Substitutions in a nanobody modelled against a Nocardia SnoaL-like protein

The target is a SnoaL-like domain-containing protein from Nocardia, and the sequence used may be just one domain of it. The binder is a 113-residue nanobody (VHH).

Target sequence: MPVAAADTSPMTTSTLPQQTTDSPVDQAFLAALTRRDFPAMTACLSPDVRLRGLIPPGPFDATGAEPVIDRFRGWFGGPDTFAVVDSGREHRGGKLALHWLVRMVPAHDPGAARIAEQRVFLTVDHDRITSIDLLCSGWQPAV

Starting nanobody: QVQLVESGGGLVQPGRSLRLSCAASGYTLDGFYAAWYRQAPGKQRELVASIDYAGGTDYADSVKGRFTISRDNGKNTVYLQMNSLKPEDTAVYYCNVNGKKYWGQGTQVTVSS

The two are predicted to dock like this:
């Protein structure tokens, strides 16, 4: 019966420097994208987040958590089957970077699958993403 | 605020054509998926056609060869050309963008003798 004592000592301990500056928010954003969990992606963003993107039609930007997520939902939230087939996280010189390769398969034409790769550079403040600089390959045939 | 307004529905005889339009405001269609769904009474809403950011299209088997989705980015409008209409095409047609987040009000299409 004795175990209860162990669990909830809430942080009381501590002077432990738990809050590393290696924020998990970039990992959370990538995981949420992989599931197309747009609410969870939104939760990773500051209210004033800025997205700057360069995609084949040309550059664009968006400001605010919901307008930013509307871009991702517009690209990946459609009716096609979705998968992130490759991804990664890097820290380089104090920069946070993510990349992912998305495969989308039309519901009624599996042979018309398409892929797109995106690379983003993030800034984070107070455990929220405050800016995203995004490069996108555009949609390409999958083969 | 995003609004999608469908138009072009109506009552037509079998074998005739209709063209549906979905005009978007507060949302730019260029570079994003758009889709048409339909829902007949007592049925689930079903995907009819989609168009991706590169202009690639997909169609339900029941409408392939008869329906064509297109997009005019200059008018921020998505179209569904419906040819050779059949009574089975009778439904409320809905425009959808941004995954399943933004929907129009629907436009009724009725195909009846």
């Amino acid at each position: 019966m004795p175990v209860a004592a162990a669990d909830t000592s809430p942080m009381t301990t501590s002077t432990l420097p738990q809050q590393t500056t290696d924020s998990p928010v970039d990992q959370a954003f990538l995981a949420a994208l992989t599931r197309r969990d747009f609410p969870a992606m939104t939760a990773c963003l500051s209210p004033d987040v800025r997205l700057r993107g360069l995609i084949p039609p040309g550059p664009f930007d968006a400001t605010g958590a919901e307008p930013v997520i509307d871009r991702f939902r517009g690209w990946f939230g459609g009716p096609d089957t979705f998968a992130v087939v490759d991804s990664g996280r890097e820290h380089r010189g104090g920069k946070l970077a993510l990349h992912w390769l998305v495969r989308m398969v039309p519901a009624h034409d599996p042979g018309a699958a398409r892929i797109a790769e995106q690379r983003v550079f993030l800034t984070v403040d107070h455990d929220r993403i405050t800016s995203i600089d995004l490069l996108c390959s555009g949609w390409q045939p999958a083969v | 605020q995003v609004q999608l307004v469908e138009s072009g529905g109506g009552l037509v005889q079998p074998g005739r054509s209709l063209r549906l339009s979905c005009a978007a405001s507060g949302y730019t269609l260029d570079g994003f998926y758009a889709a048409w769904y339909r829902q007949a009474p007592g049925k689930q809403r079903e995907l009819v056609a989609s168009i991706d950011y590169a202009g690639g299209t997909d169609y339900a088997d029941s409408v392939k060869g008869r329906f064509t989705i297109s997009r005019d980015n200059g008018k921020n409008t998505v179209y569904l050309q419906m040819n050779s209409l059949k009574p089975e095409d009778t439904a409320v047609y809905y425009c959808n963008v941004n995954g399943k987040k933004y929907w129009g009000q629907g436009t009724q299409v009725t195909v009846s003798s």

The site comprises a helical stretch with Asp70, Arg73, Gly74 and Trp75, loops at Gly77–Asp80 and Pro106–Asp109, Arg114 on a strand, and the loop residue Trp139. Numbering runs sequentially along each chain and follows no antibody scheme. All structures and binding outcomes here are computed predictions, not measurements.

Each mutant is built from the best design so far, called the reference, and compared with it. Substitutions are always in the nanobody.

1. Adding p.Phe32Pro/p.Tyr59Val/p.Gly99Leu should make binding weaker. In the reference, Phe32 of CDR1 rests against target Arg71, Gly74 and Trp75, while Tyr59 of CDR2 and Gly99 of CDR3 only graze the target. The mutant has no reliable modelled pose. Proline removes an aromatic face and constrains the backbone, a plausible cost, but the three effects cannot be separated.

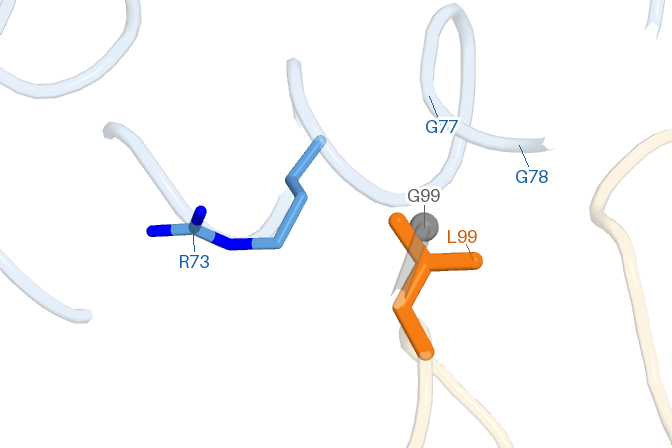
Position 99 in p.Gly99Leu is shown near target Arg73, Gly77 and Gly78, with the old residue gray, the new one orange and the target blue. Only one of the repeated predictions is pictured each time, with dashes for its possible hydrogen bonds; the description keeps to bonds found in a majority of the models.

2. What p.Gly56Arg/p.Asp58Lys/p.Lys101Glu is predicted to do to binding is reduce it. Asp58 of CDR2 normally hydrogen-bonds to target His108 and to the backbone of Ala107 and His108, and Lys101 of CDR3 forms salt bridges with target Glu66 and Asp70. Both charges are reversed, and arginine is placed near target Arg114. No convincing pose emerges to show which change matters.

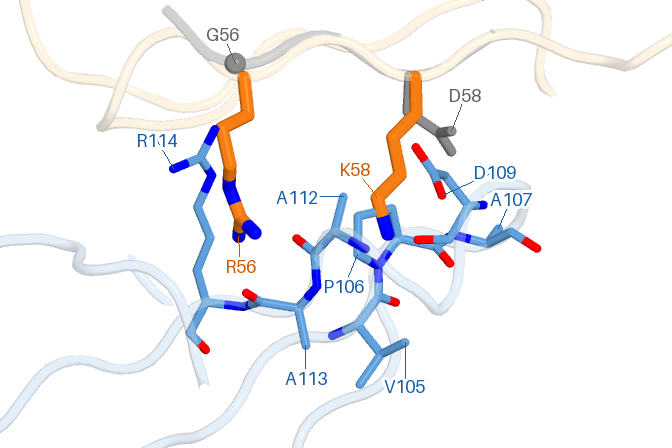
Substitutions p.Asp58Lys and p.Gly56Arg are laid onto the earlier design's pose beside target Pro106, Ala107, Asp109 and Arg114.

3. Due to p.Tyr59His, the modelled interaction is reinforced. Tyr59 only brushes target His108, whereas His59 hydrogen-bonds to it through the nanobody backbone. Neighbouring Asp58 also loses its unfavourable proximity to target Asp80. Because the new bond uses the main chain, the benefit may come from a small adjustment of CDR2 more than from histidine's own chemistry. This mutant becomes the reference.

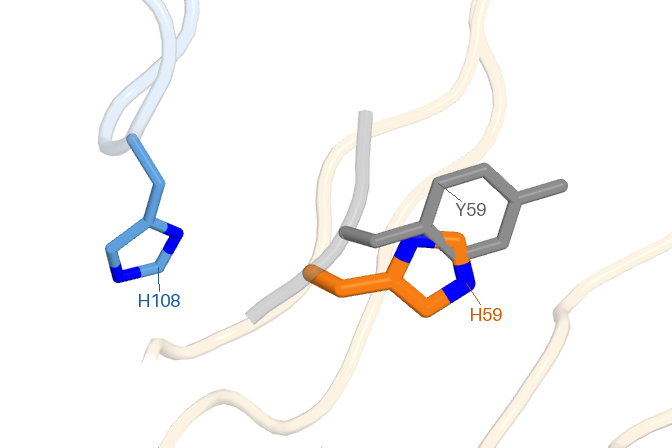
Substitution p.Tyr59His is shown with target His108.

4. Against the target, p.Phe32Tyr/p.Asp58Trp/p.Tyr102Trp is predicted to perform far worse than the reference. All three side chains grow, at positions that packed on the target helix (32), bonded to the His108 loop (58) and bonded to target Asp70 (102). The model cannot place the mutant with confidence. Tryptophan cannot mimic a carboxylate accepting hydrogen bonds, which may be part of the cost.

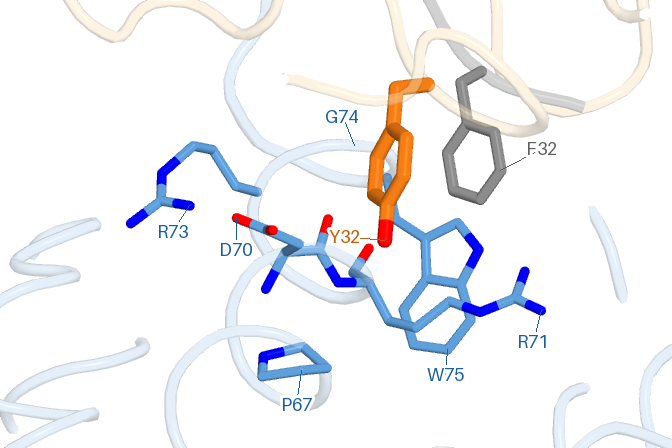
Substitution p.Phe32Tyr is shown with target Asp70, Arg71, Arg73, Gly74 and Trp75.

5. Introduced into this binder, p.Tyr27Lys/p.Ala54Glu/p.Gly56Arg is a predicted improvement for binding. In CDR1, Lys27 forms a salt bridge with target Asp70, where tyrosine only skimmed Gly74. In CDR2, positions 54 and 56 had no steady contact. Now Glu54 lightly touches target Trp139, and Arg56 packs against Trp139 and Arg114 despite sharing the latter's charge.

Nanobody Tyr53 gains packing on Trp75 and a hydrogen bond to Trp139, while Phe32 trades its former partners for Asp70. The salt bridge and added packing could each help, and all three substitutions enter the reference.

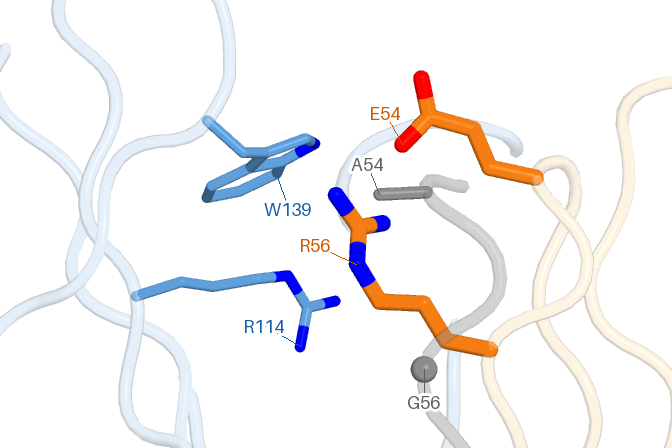
Substitutions p.Gly56Arg and p.Ala54Glu are shown with target Arg114 and Trp139.

6. The pair p.Phe32Leu/p.Asp58Ser is a large predicted loss for binding. Leucine keeps position 32 hydrophobic but lacks the ring that lay against target Asp70. Serine keeps position 58 polar but is shorter and uncharged, so it may not sustain the bonds to target Ala107 and His108. The pose is too uncertain to check either idea.

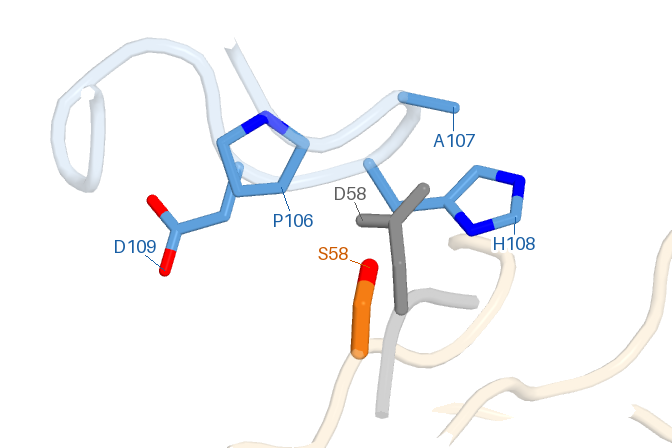
Substitution p.Asp58Ser is shown beside target Pro106, Ala107, His108 and Asp109.

7. Adding p.Phe32Tyr/p.Asp58Leu/p.Gly99Ser should make binding much weaker. Leucine is close to aspartate in shape, but its side chain cannot hydrogen-bond to the target's His108 loop. The other substitutions add hydroxyl groups near target Asp70 and Gly77. With no dependable pose, lost polar bonding at position 58 remains an inference.

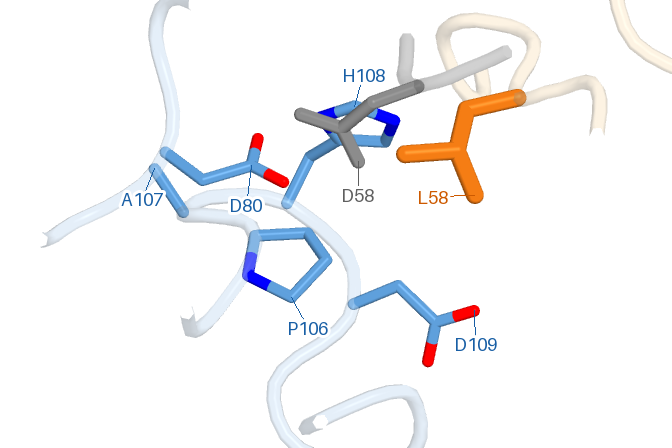
Substitution p.Asp58Leu is shown with target Asp80 and Pro106–Asp109.

8. Relative to the reference, p.Tyr33Lys is expected to reduce binding. In the current pose, Tyr33 of CDR1 packs against target Gly78 and Pro79 and hydrogen-bonds to Arg114. Lysine replaces these contacts with hydrogen bonds to the backbone of target Trp75 and Gly77. The new bonds apparently do not compensate, perhaps because a long, charged side chain is costly to confine against this loop.

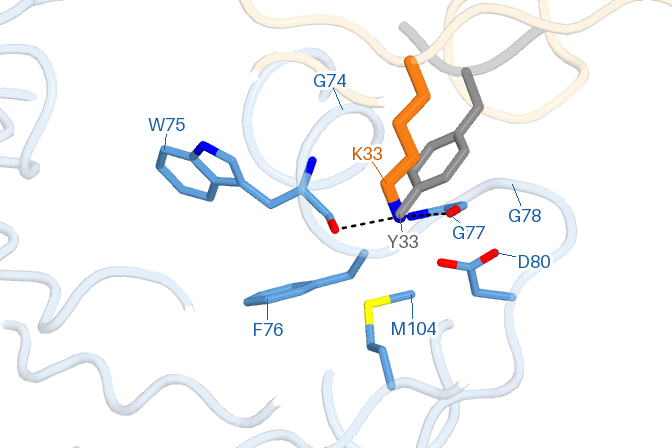
Substitution p.Tyr33Lys is shown with target Trp75, Gly77, Gly78 and Asp80.

9. Due to p.Lys27Tyr/p.Asp58Asn/p.Lys101Asp, the predicted interaction is severely undermined. The mutant gives up two lysines that form salt bridges, Lys27 with target Asp70 and Lys101 with target Glu66. It also neutralizes Asp58 at the His108 loop. No credible pose is found, and the loss cannot be assigned to one position.

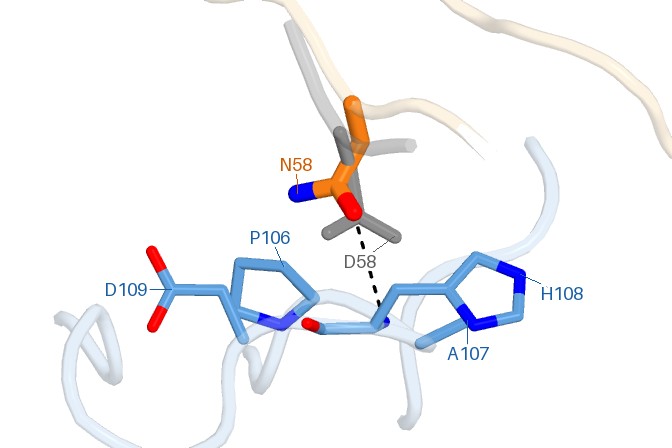
Substitution p.Asp58Asn is shown beside target Pro106–Asp109.

10. Against the target, p.Glu54Asp/p.Arg56Leu/p.Asp58Ala is computed to fare far worse than the reference. All three changes lie in CDR2. Glu54 has little contact to lose, but Arg56 packs on target Arg114 and Trp139, and alanine removes the hydrogen-bonding group at position 58. Those two look the likelier causes, although the mutant's placement is unresolved.

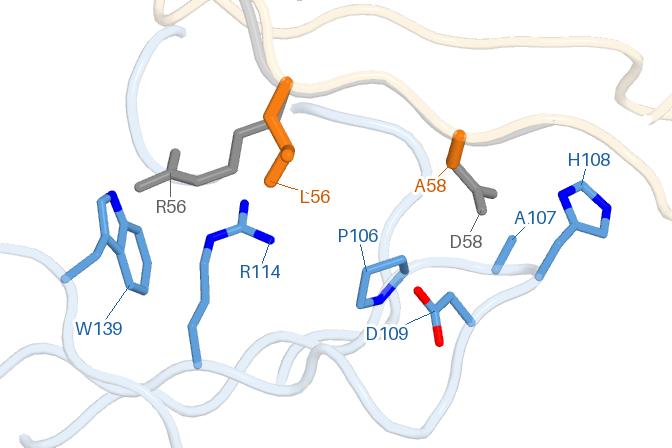
Substitutions p.Asp58Ala and p.Arg56Leu are laid onto the earlier design's pose near target Pro106–Asp109, Arg114 and Trp139.

11. In this binder, p.Phe32Ile/p.Asp58Asn is a major predicted setback for binding. A branched aliphatic side chain replaces the ring on target Asp70, and an amide replaces the carboxylate at the His108 loop. Again no trustworthy pose results. Asparagine preserves size but swaps an acceptor oxygen for a donor group, which may suit the loop's backbone poorly, though isoleucine could also be responsible.

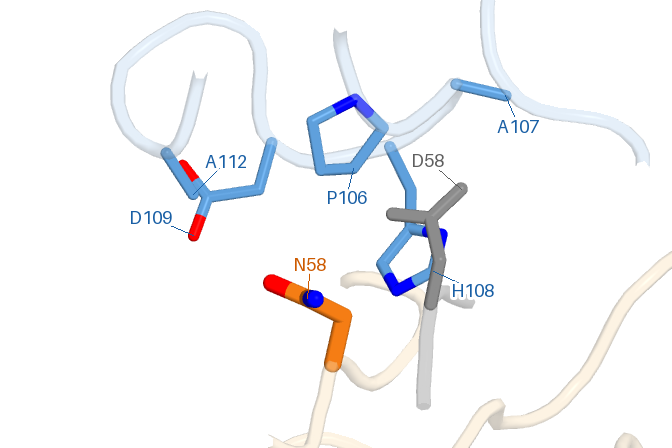
Substitution p.Asp58Asn is shown with target Pro106–Asp109 and Ala112.

12. The pair p.Phe32Asn/p.Asn98Arg is a large loss for modelled binding. In CDR3, Asn98 packed on target Arg73. Arg98 instead forms salt bridges with Glu66 and Asp70, but brings positive charge close to Arg73. Asn32 keeps only faint contact with the helix. Farther away, nanobody Arg56 loses its packing on Trp139, and Asp58 its bond to the Ala107 backbone. These costs seem to outweigh the new salt bridges.

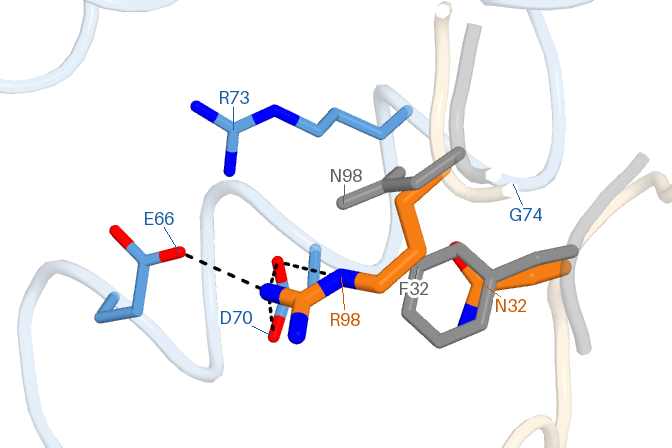
Substitutions p.Asn98Arg and p.Phe32Asn are shown with target Glu66, Asp70, Arg73 and Gly74.

13. Adding p.Gly99Ser should leave binding about the same. Glycine only just reaches target Gly77, whereas serine packs against it and hydrogen-bonds to its backbone. The extra contact brings no clear benefit, for reasons the pose does not reveal. The result does suggest that serine was not the main problem in mutant 7. The reference keeps glycine.

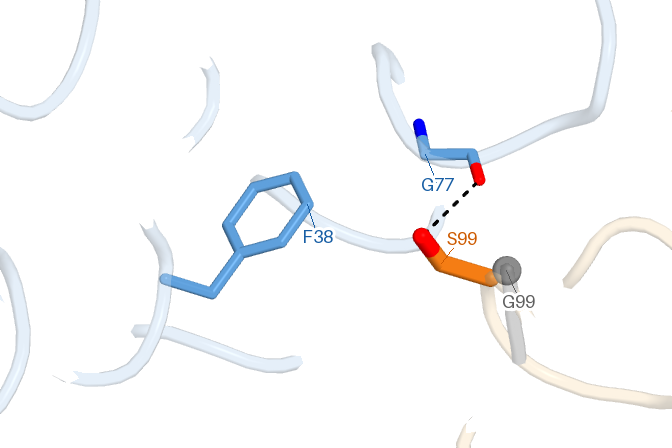
Substitution p.Gly99Ser is shown with target Phe38 and Gly77.

14. The predicted effect of p.Tyr53Val/p.Asp58Arg/p.Gly99Asn is to reduce binding sharply. Tyr53 spans target Gly74, Trp75 and Trp139, a job for which valine lacks both the reach and the hydroxyl. Arginine puts a long cation where Asp58 bonds to the His108 loop, and asparagine adds bulk near target Gly77. The model settles on no firm pose that could distinguish these effects.

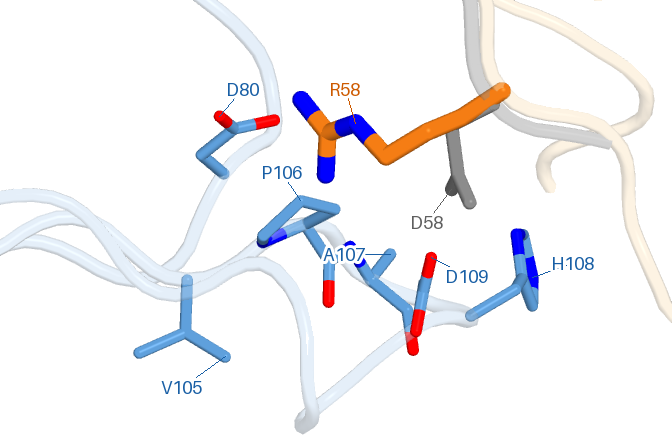
Substitution p.Asp58Arg is laid onto the earlier design's pose near target Asp80 and Val105–Asp109.

15. Due to p.Tyr33Ser/p.Lys101Asp, the modelled interaction is greatly reinforced. Lys101 paired with target Glu66 but also lay against the like-charged Arg73. Asp101 forms a salt bridge with Arg73, turning a likely repulsion into attraction. Ser33 gives up tyrosine's packing and its bond to target Arg114, and sits lightly against Gly77–Pro79. Nanobody Phe32 gains packing on Arg73.

Charge matching is an appealing explanation, but the smaller residue at 33 may also let the surfaces settle together. Asp101 was present in mutant 9 too, so its value seems to depend on the rest of the interface. Both substitutions join the reference.

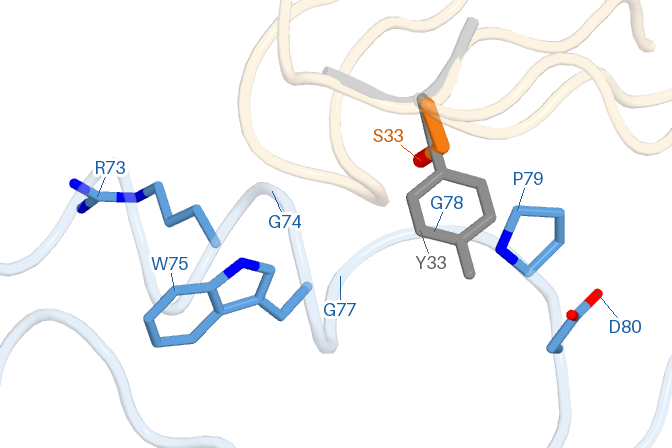
Substitution p.Tyr33Ser is shown with target Arg73, Gly74, Trp75 and Gly77–Asp80.

16. Against the target, p.Phe32Asn/p.Asp58Ser is expected to perform far worse than the reference. Phe32 packed on target Asp70 and Arg73, and Asn32 holds no steady contact. Ser58 lies only loosely beside target Pro106, His108 and Asp109, with none of aspartate's hydrogen bonds. Two separate parts of the interface lose their hold, and either could account for the drop.

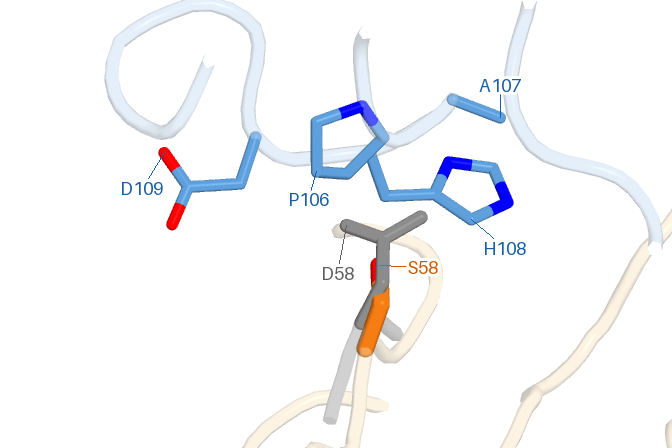
Substitution p.Asp58Ser is shown against target Pro106–Asp109.

17. Introduced into this binder, p.Lys27His/p.Ala35Tyr/p.Tyr53Gln is a large predicted setback. His27 loses the salt bridge to target Asp70, and Gln53 keeps only the packing on Trp75. Tyr35 in CDR1 presses on target Pro79, which alanine hardly reached, and the pose shifts.

Nanobody Ser50 loses Pro79, Asp52 loses its salt bridge to Arg114, and Asp58 nears the like-charged Asp80. Phe32 exchanges Arg73 for Arg71, and Ser33 gains a bond to the Gly74 backbone. The added bulk at 35 may drive this shift, though it is not tested alone.

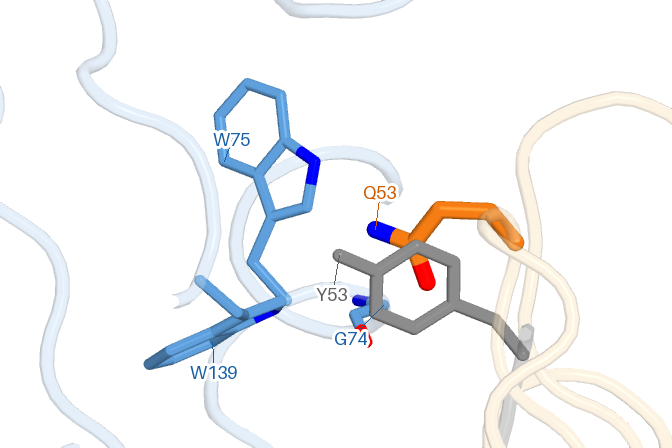
Substitution p.Tyr53Gln is shown with target Gly74, Trp75 and Trp139.

18. The pair p.Arg56Ile/p.Asp58Tyr is a large computed loss for binding. Isoleucine removes the like charge beside target Arg114, but also the long side chain that packs there and on Trp139. Tyrosine is probably too large to reproduce aspartate's bonds to the His108 loop. No reliable pose is available to confirm either explanation.

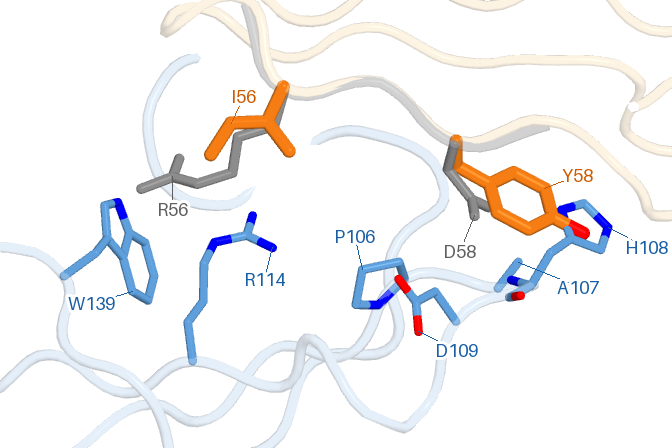
Substitutions p.Asp58Tyr and p.Arg56Ile are laid onto the earlier design's pose near target Pro106–Asp109, Arg114 and Trp139.

The best design overall is mutant 15, which carries p.Tyr27Lys/p.Tyr33Ser/p.Ala54Glu/p.Gly56Arg/p.Tyr59His/p.Lys101Asp. Its interface is modelled with confidence, and it is predicted to bind far better than the starting nanobody.

Final nanobody: QVQLVESGGGLVQPGRSLRLSCAASGKTLDGFSAAWYRQAPGKQRELVASIDYEGRTDHADSVKGRFTISRDNGKNTVYLQMNSLKPEDTAVYYCNVNGKDYWGQGTQVTVSS

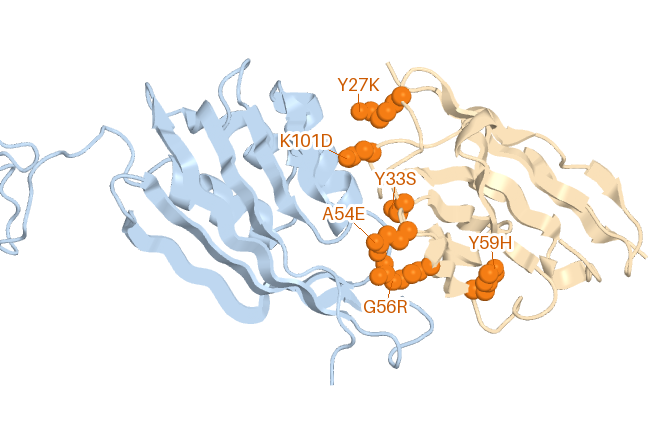
The whole final complex is shown with the target pale blue, the nanobody pale orange and the side chains that differ from the start as orange spheres.

At the target helix, the predictions favor matched charges: nanobody Lys27 for Asp70 and Asp101 for Arg73, with the ring of Phe32 packed on both and Asn98 against Arg73. At the His108 loop they favor a short carboxylate at position 58, supported by Leu47 and Ala60, with histidine preferred to tyrosine at 59. Between these regions, aromatic Tyr53 links Gly74, Trp75 and Trp139, Asp52 pairs with Arg114, and the long Arg56 packs on Arg114 and Trp139. Near target Gly77–Pro79, the favored design has small residues at 33, 35 and 50.

The predictions argue against lysine at 33 and, less directly, against bulk at 35 or added positive charge beside Arg73. Above all, they favor keeping Asp58 and Phe32. Every mutant that replaces either is predicted to bind worse, although each also carries other substitutions. An extra hydrogen bond or salt bridge is not enough in itself, and the predictions favor additions that leave the main contacts with the helix and the His108 loop in place.